Mutating an antibody Fv against a DUF3846 domain-containing protein

Target, a DUF3846 domain-containing protein from Enterobacteriaceae (possibly one domain of it): MALLISADDRITRLSPLDLEGSRDNDGAFSLADMQQLVGGYIEAVKLNPVIVHENIRYCWLIINEEGKLLSLPVNKNATLLVKSVISPGDYIVGNALMLEETEFQ

Starting Fv: VH: EVQLQESGPSLVKPSQTLSLTCSVTGDSDTNGYWNWIRKFPGNKLEYMGYISSSGRTHYNPSLESRISITRDTSKNQYYLQLNSVTTEDTATYFCARYRNFSDIWYWGQGTTLTVSS VL: QAVVTQESALTTSPGETVTLTCRSSTGAVASRHFINWVQEKPDHLFTGLIGGTSHRIPGVPARFSGSLIGDKAALTITGAQTEDEAIYFCALPYGGHVVFGGGTKLTVL

Predicted complex (target, then binder):
């Protein structure tokens, strides 16, 4: 199950199986569905170390590749969740999608 | 580490097309923006535009009618084309990579281009 | 559309605190205006210092800090050193591109 963290403070659990465009994609989100969820073209960041949240191992962070240039709002929840893999004072903007290893191809 | 180097002619005549190449080495990560920025005589910087790793382009509106930014990902090269140049396009041209996730900019060394008859 | 204004020149001495400012013609600079600061040293050597108004880039000396002061963005150098003599540009993301300020020449005597 992926974690969709919207910049408006909503956190939603989501599976590729819940999305018509991803349900036949071998357990992974399609590019089009990831773009829709973050509202633009994507930057895929491999999380090293992986992030464990509520007993799920998240290996990927998907964000808008233009988010800071477009001045998208700071995502406080995403920033806190990925604190271990960003530098002090850095931040995540816009909607963020955290994926398990098999949910990204 | 990551290195960017601009190359191309140092002199172009008015009304011709300026063409520059940015060659990138030392990085296997394909995420980010590949930007063109120029510095005029008198120390003013102008942001020209970018091409993203997904191929999306965005241009400074003041240049939109004359500019094209393209890439060849197999060569890890990024290209600037500026049509119909005038002496006002004389500047030092830089390519720069920006990574949205980390806020890190990598700047090239710059290449000086003169537009003159 | 946007014009970004900086002090044209400032002079300081080693050990002093100096603050450079960055103003936008479109109104007050707010936290959602992710101001970047870059340093230019001789021979066109550009180095990013600050992203997102206050994020000091890894490897940048701790004497550099970014903030908002009133309606402006600010770069503060706490305990300036002679090697900090440079031109400093702020950059304002705007409509999918970037607007640079005119640059501040900092002299350290």
């Amino acid at each position: 199950m992926a974690l969709l963290i919207s910049a408006d403070d909503r956190i939603t659990r989501l599976s590729p199986l819940d999305l018509e465009g991803s349900r036949d994609n071998d357990g992974a989100f399609s590019l089009a569905d990831m773009q829709q969820l973050v509202g633009g073209y994507i930057e895929a960041v491999k999380l090293n170390p992986v992030i464990v949240h509520e007993n799920i191992r998240y290996c990927w962070l998907i964000i808008n590749e233009e988010g800071k240039l477009l001045s998208l709002p700071v995502n406080k929840n995403a920033t806190l969740l990925v604190k271990s893999v960003i530098s002090p004072g850095d931040y995540i903007v816009g909607n963020a999608l955290m994926l398990e290893e098999t949910e990204f191809q | 580490e990551v290195q960017l180097q601009e190359s191309g002619p140092s002199l172009v005549k008015p009304s011709q097309t300026l063409s520059l190449t940015c060659s990138v080495t030392g990085d296997s990560d394909t995420n980010g923006y590949w930007n063109w920025i120029r510095k005029f005589p008198g120390n003013k910087l102008e942001y020209m535009g970018y091409i993203s790793s997904s191929g999306r382009t965005h241009y400074n509106p003041s240049l939109e009618s004359r500019i094209s930014i393209t890439r060849d990902t197999s060569k890890n090269q990024y290209y600037l084309q500026l049509n119909s140049v005038t002496t006002e396009d004389t500047a030092t041209y830089f390519c720069a990579r920006y990574r949205n996730f980390s806020d890190i900019w990598y700047w090239g060394q710059g290449t000086t281009l003169t537009v003159s008859s | 559309q946007a014009v970004v204004t900086q002090e044209s020149a400032l002079t300081t001495s080693p050990g002093e605190t100096v603050t450079l400012t960055c103003r936008s013609s479109t109104g007050a600079v707010a936290s959602r205006h992710f101001i970047n600061w870059v340093q230019e040293k001789p021979d066109h050597l550009f180095t990013g210092l600050i992203g997102g108004t206050s994020h000091r880039i890894p490897g940048v000396p701790a004497r550099f800090s970014g903030s908002l002061i009133g309606d402006k963005a600010a770069l503060t150098i706490t305990g300036a050193q002679t090697e900090d003599e440079a031109i400093y540009f702020c950059a304002l993301p705007y409509g999918g591109h970037v607007v640079f300020g005119g640059g501040t020449k900092l002299t350290v005597l």

The site centers on a short target helix, Gly67 to Leu70, preceded by the acidic Glu65 and Glu66. Around it lie Glu43, a hydrophobic patch including Val45, Leu61, Ile63, Ile86 and Ile92, and loops bearing Ser71 to Val74 and Ser87 to Tyr91. Binder residues are marked heavy-chain or light-chain and numbered sequentially along each chain; unmarked residues are the target's. All structures and binding effects here come from calculation, not experiment. The parent is the best design so far.

Round 1, heavy-chain p.Arg56Ser in CDR-H2, is predicted to be neutral. A hydrogen bond replaces the salt bridge to Glu66 and contact with Tyr41 persists, so the positive charge seems dispensable. The parent stays.

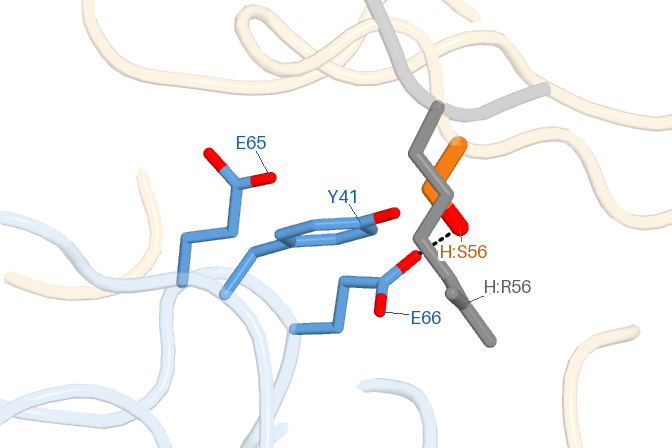
Heavy-chain p.Arg56Ser beside Tyr41, Glu65 and Glu66, with the old side chain gray, the new one orange and target residues blue. Dashes in these pictures mark polar contacts in a single prediction; the text goes by what most predictions agree on, which may be fewer bonds.

In round 2, heavy-chain p.Asp103Ser in CDR-H3 is predicted to weaken binding and is dropped. Aspartate forms a salt bridge with Lys68 and a hydrogen bond with Tyr91, whereas serine only hydrogen-bonds to Lys68. The charge pair probably outweighs any repulsion from nearby Asp90.

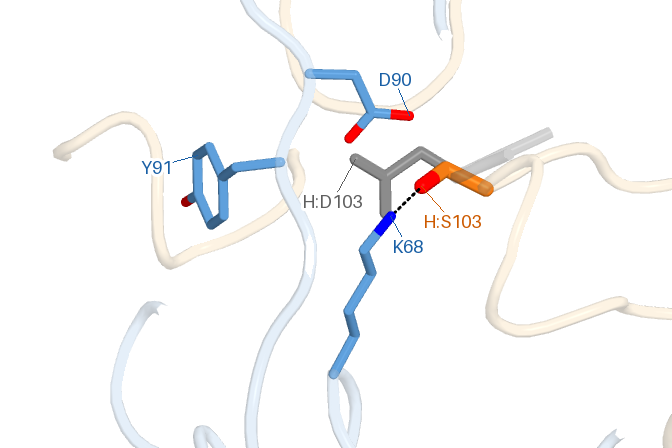
Heavy-chain p.Asp103Ser with Lys68, Asp90 and Tyr91.

Round 3 makes heavy-chain p.Tyr33Leu in CDR-H1, and the modelled interface improves. Leucine gives up tyrosine's hydrogen bonds to the Glu65 and Glu66 backbone but still rests against Glu65 and Leu69. Heavy-chain Tyr98 replaces heavy-chain Tyr50 against Leu69. A smaller side chain may fit better beside the helix. This becomes the parent.

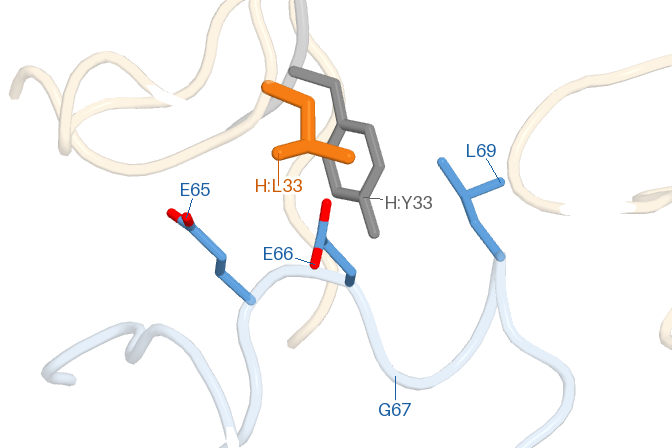
Heavy-chain p.Tyr33Leu with Glu65, Glu66, Gly67 and Leu69.

The calculation is indifferent to round 4, light-chain p.Pro58His in CDR-L2. Proline lies against Ser87, histidine only grazes it, and light-chain His55 loses its hydrogen bond there. These contacts appear to matter little, and proline stays.

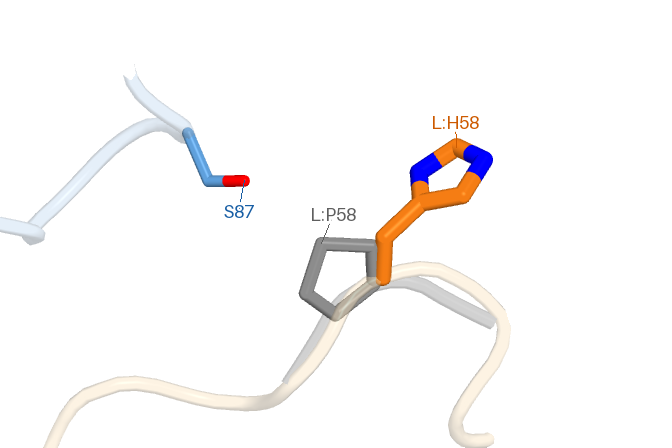
Light-chain p.Pro58His beside Ser87.

Round 5, heavy-chain p.Leu33Asp, is predicted to be neutral and is not kept. Aspartate holds Leu69 but loses Glu65, while CDR-H2 gains contacts and heavy-chain Arg99 loses its salt bridge to Glu43. Tolerance of an acid suggests that leucine's advantage lies more in removing the ring than in hydrophobicity.

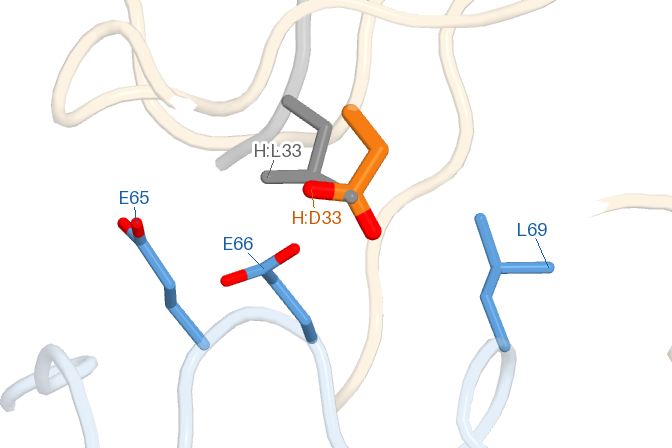
Heavy-chain p.Leu33Asp with Glu65, Glu66 and Leu69.

In round 6, heavy-chain p.Phe101Leu in CDR-H3 leaves predicted binding about the same. Phenylalanine spans the hydrophobic patch, while leucine reaches only Val45 and Ile86. Partial nonpolar coverage may suffice, perhaps helped by a regained salt bridge from heavy-chain Asp103 to Lys68. The parent keeps phenylalanine.

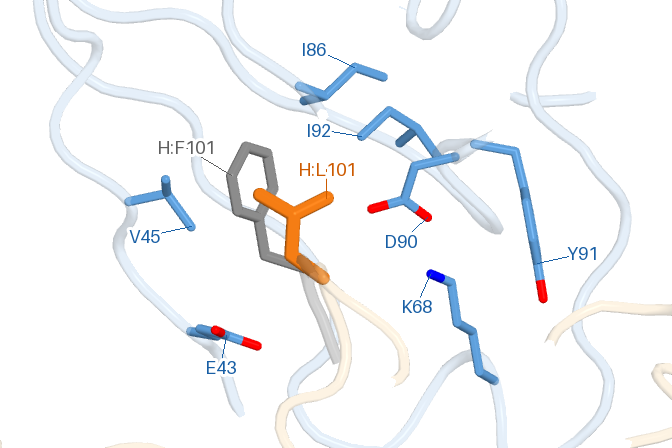
Heavy-chain p.Phe101Leu with Glu43, Val45, Ile86 and Ile92.

Round 7, heavy-chain p.Phe101Glu, is disfavored by the calculation and discarded. Glutamate retains only Val45 from the patch and loses the backbone hydrogen bond to Glu43. Placing a carboxylate on a nonpolar surface, close to that acidic residue, is the likely cost.

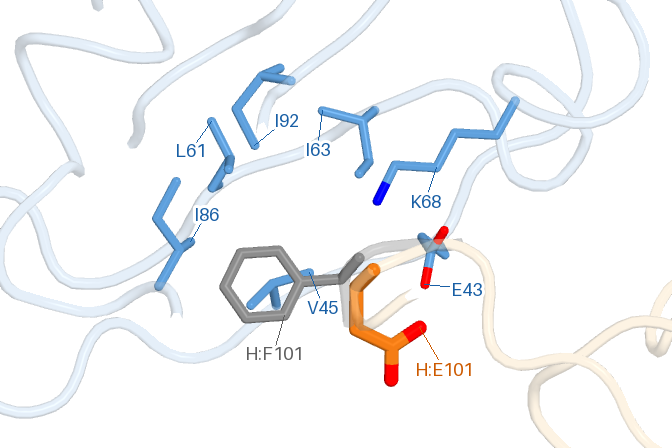
Heavy-chain p.Phe101Glu with Glu43, Val45, Leu61, Ile63, Ile86 and Ile92.

Round 8 pairs heavy-chain p.Leu33Ser with light-chain p.His55Tyr in CDR-L2, with a neutral prediction. Serine leaves Glu65 and scarcely reaches Leu69. Tyrosine preserves histidine's hydrogen bond to Ser87 and its contacts with Gly89 and Asp90, adding packing against Ser87. Neither is carried forward.

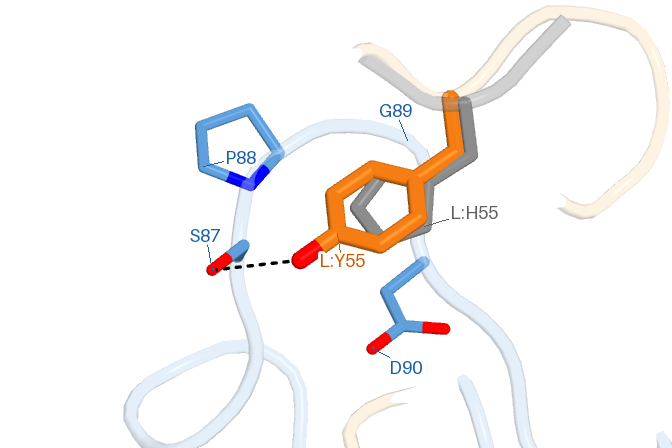
Light-chain p.His55Tyr with Ser87, Pro88, Gly89 and Asp90.

Round 9 takes light-chain p.His55Tyr alone, and it too is predicted to be neutral. Tyrosine makes the same contacts as in the pair, which suggests that the serine there was also roughly neutral. The parent is unchanged.

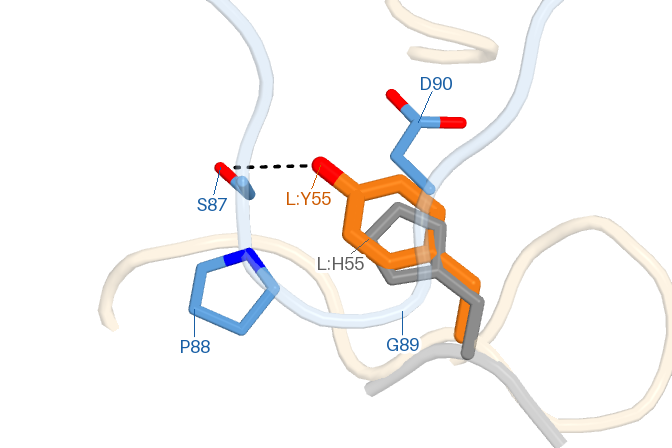
Light-chain p.His55Tyr beside the loop from Ser87 to Asp90.

In round 10, heavy-chain p.Asn100Asp in CDR-H3 is predicted to strengthen binding. Aspartate keeps the hydrogen bonds to the Gly67 and Lys68 backbone and loses the one to Asn64. It adds contact with Ile63 and Gly67, and its own backbone bonds to Glu43. A carboxylate suits the free amide groups at the start of a helix, which may explain the gain despite the acidic neighbors. The mutation joins the parent.

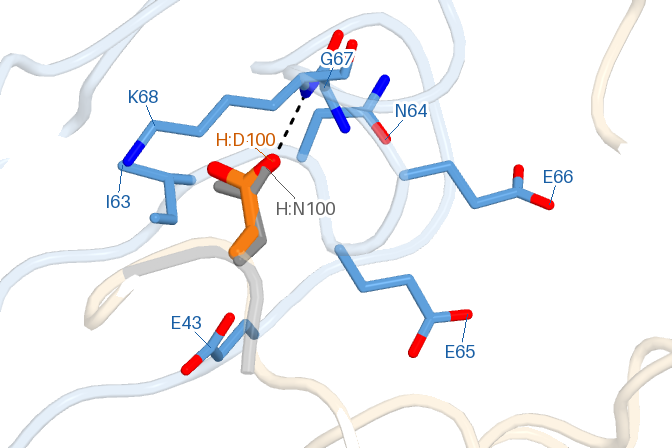
Heavy-chain p.Asn100Asp with Glu43 and Ile63 through Lys68.

Round 11 combines heavy-chain p.Tyr98Phe and heavy-chain p.Asp103Asn in CDR-H3; the modelled interface deteriorates, and both are dropped. Either ring only brushes Lys68. Asparagine hydrogen-bonds to Lys68 and Asp90 but cannot form the salt bridge. That loss is a plausible cause, as in round 2, though neither mutation is tested alone.

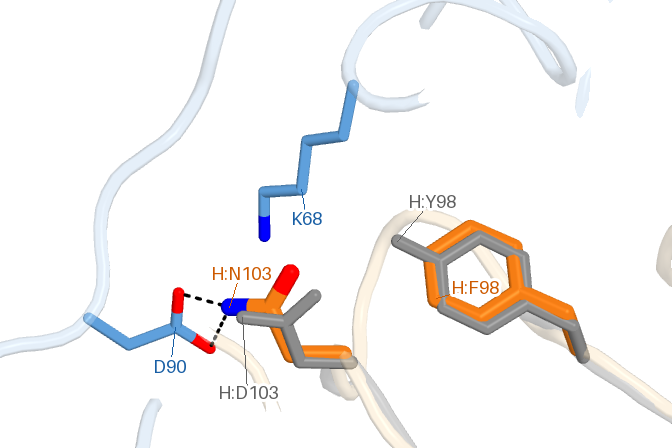
Heavy-chain p.Asp103Asn and p.Tyr98Phe with Lys68 and Asp90.

Round 12, light-chain p.Gly96Lys in CDR-L3, is predicted to be deleterious. Glycine sits lightly by Leu69 and Leu70, whereas lysine forms a salt bridge with Glu66. Meanwhile heavy-chain Tyr50 loses its packing against Glu66, and heavy-chain Ser52 and Ser53 lose hydrogen bonds to Glu65. The long side chain may disturb more than it adds, and glycine stays.

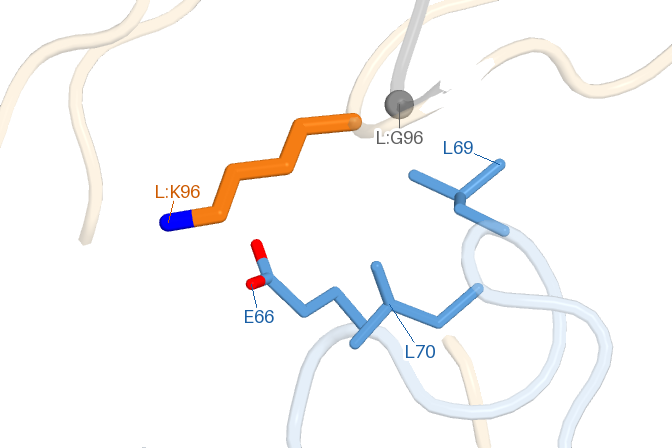
Light-chain p.Gly96Lys with Glu66, Leu69 and Leu70.

With light-chain p.Pro93Ile in CDR-L3, round 13 brings no clear predicted change. Isoleucine keeps the Leu69 contact and adds a backbone hydrogen bond to Ser71, while heavy-chain Asn31 loses its bond to the Ala44 backbone. Gains and losses may cancel. The parent retains proline.

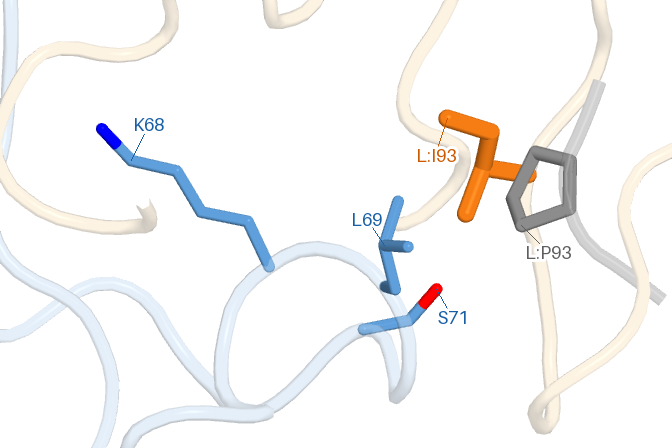
Light-chain p.Pro93Ile with Lys68, Leu69 and Ser71.

In round 14, heavy-chain p.Leu33Phe is disfavored by the calculation and set aside. The ring touches Glu66 and Leu69 as well as Glu65, but CDR-H2 loses the same contacts as in round 12. Both aromatic residues tried here trail leucine, while aspartate and serine are tolerated, which points to crowding.

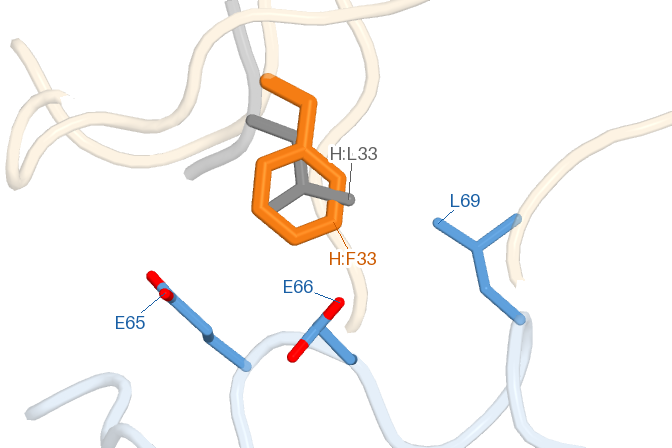
Heavy-chain p.Leu33Phe with Glu65, Glu66 and Leu69.

Round 15 joins light-chain p.Phe34Tyr in CDR-L1 with light-chain p.His97Asn in CDR-L3, and the pair is predicted to be beneficial. The parent's phenylalanine contacts only Lys68. Tyrosine also meets Ser71, Val74, Tyr91 and Val93, as phenylalanine does in the starting model, and newly reaches Leu72, hydrogen-bonding to its backbone. Light-chain Arg32 gains contacts with Ser71 and Pro73. Asparagine loses histidine's faint contact with Leu69. The hydroxyl may anchor the ring, but the credit cannot be divided. Heavy-chain Ser52 and Ser53 lose their bonds to Glu65 here too, so that loss alone is unlikely to explain rounds 12 and 14. Both mutations enter the parent.

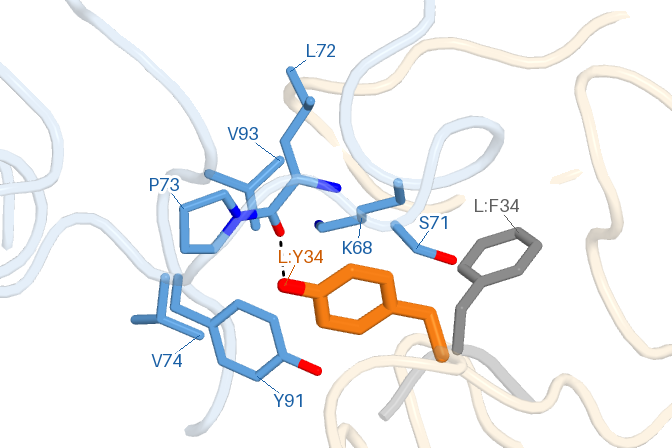
Light-chain p.Phe34Tyr with Lys68, Ser71 through Val74, Tyr91 and Val93.

Round 16, heavy-chain p.Asn31Ser in CDR-H1 with light-chain p.Pro93Ala, is predicted to weaken binding. Serine loses a marginal contact with Ala44, while alanine keeps Leu69 and bonds to Ser71 through its backbone. The cost may be indirect: heavy-chain Asp100 loses packing against Gly67, heavy-chain Phe101 leaves Val85, and light-chain Arg32 loses its bond to the Ser71 backbone. Neither mutation is kept.

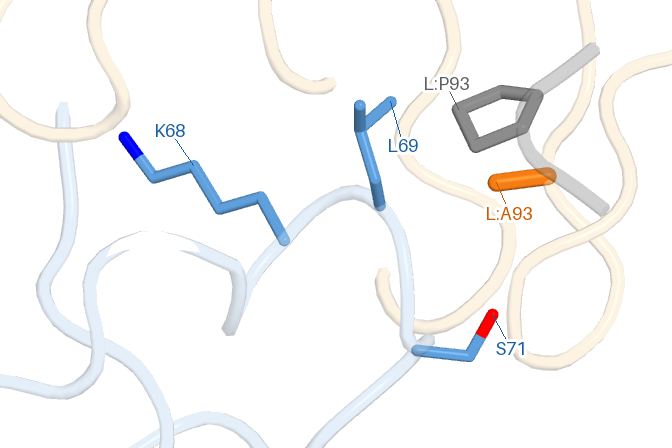
Light-chain p.Pro93Ala with Lys68, Leu69 and Ser71.

In round 17, light-chain p.Val98Leu in CDR-L3 is computed to be neutral. The longer side chain settles against Leu69, which valine hardly reaches, yet the added nonpolar contact brings no evident gain. Valine stays.

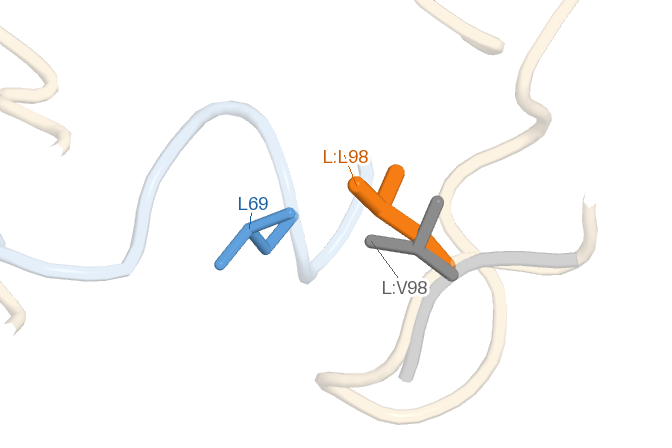
Light-chain p.Val98Leu beside Leu69.

Round 18 makes heavy-chain p.Asn31Ser alone, and the modelled interface fares about the same, so the parent stands. The slight Ala44 contact disappears, as do the heavy-chain Arg99 salt bridge to Glu43 and the light-chain Arg32 contact with Pro73. This implicates the alanine, or the combination, in round 16.

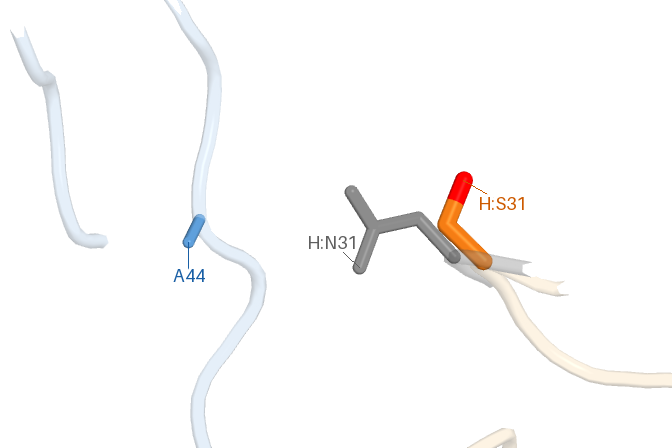
Heavy-chain p.Asn31Ser beside Ala44.

The best design carries heavy-chain p.Tyr33Leu and p.Asn100Asp with light-chain p.Phe34Tyr and p.His97Asn. The calculation favors it over the start by a large margin and models its interface with confidence.

Final Fv: VH: EVQLQESGPSLVKPSQTLSLTCSVTGDSDTNGLWNWIRKFPGNKLEYMGYISSSGRTHYNPSLESRISITRDTSKNQYYLQLNSVTTEDTATYFCARYRDFSDIWYWGQGTTLTVSS VL: QAVVTQESALTTSPGETVTLTCRSSTGAVASRHYINWVQEKPDHLFTGLIGGTSHRIPGVPARFSGSLIGDKAALTITGAQTEDEAIYFCALPYGGNVVFGGGTKLTVL

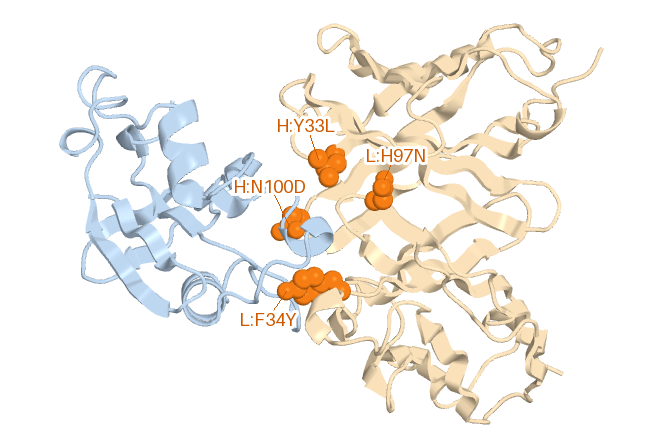
The whole final complex, with the target pale blue, the binder pale orange and side chains that differ from the start as orange spheres.

The predictions favor a binder that grips the short helix with CDR-H3: aspartate at heavy-chain 100 for the Gly67 and Lys68 backbone, aspartate at heavy-chain 103 for the Lys68 charge, and phenylalanine or leucine at heavy-chain 101 for the hydrophobic patch. They prefer a nonaromatic residue such as leucine at heavy-chain 33, and tyrosine at light-chain 34, facing Leu72, together with asparagine at light-chain 97. They disfavor an acid in the hydrophobic patch, an uncharged residue at heavy-chain 103, lysine at light-chain 96 and possibly alanine at light-chain 93. Extra packing against Leu69 or Ser87 brings no predicted benefit by itself.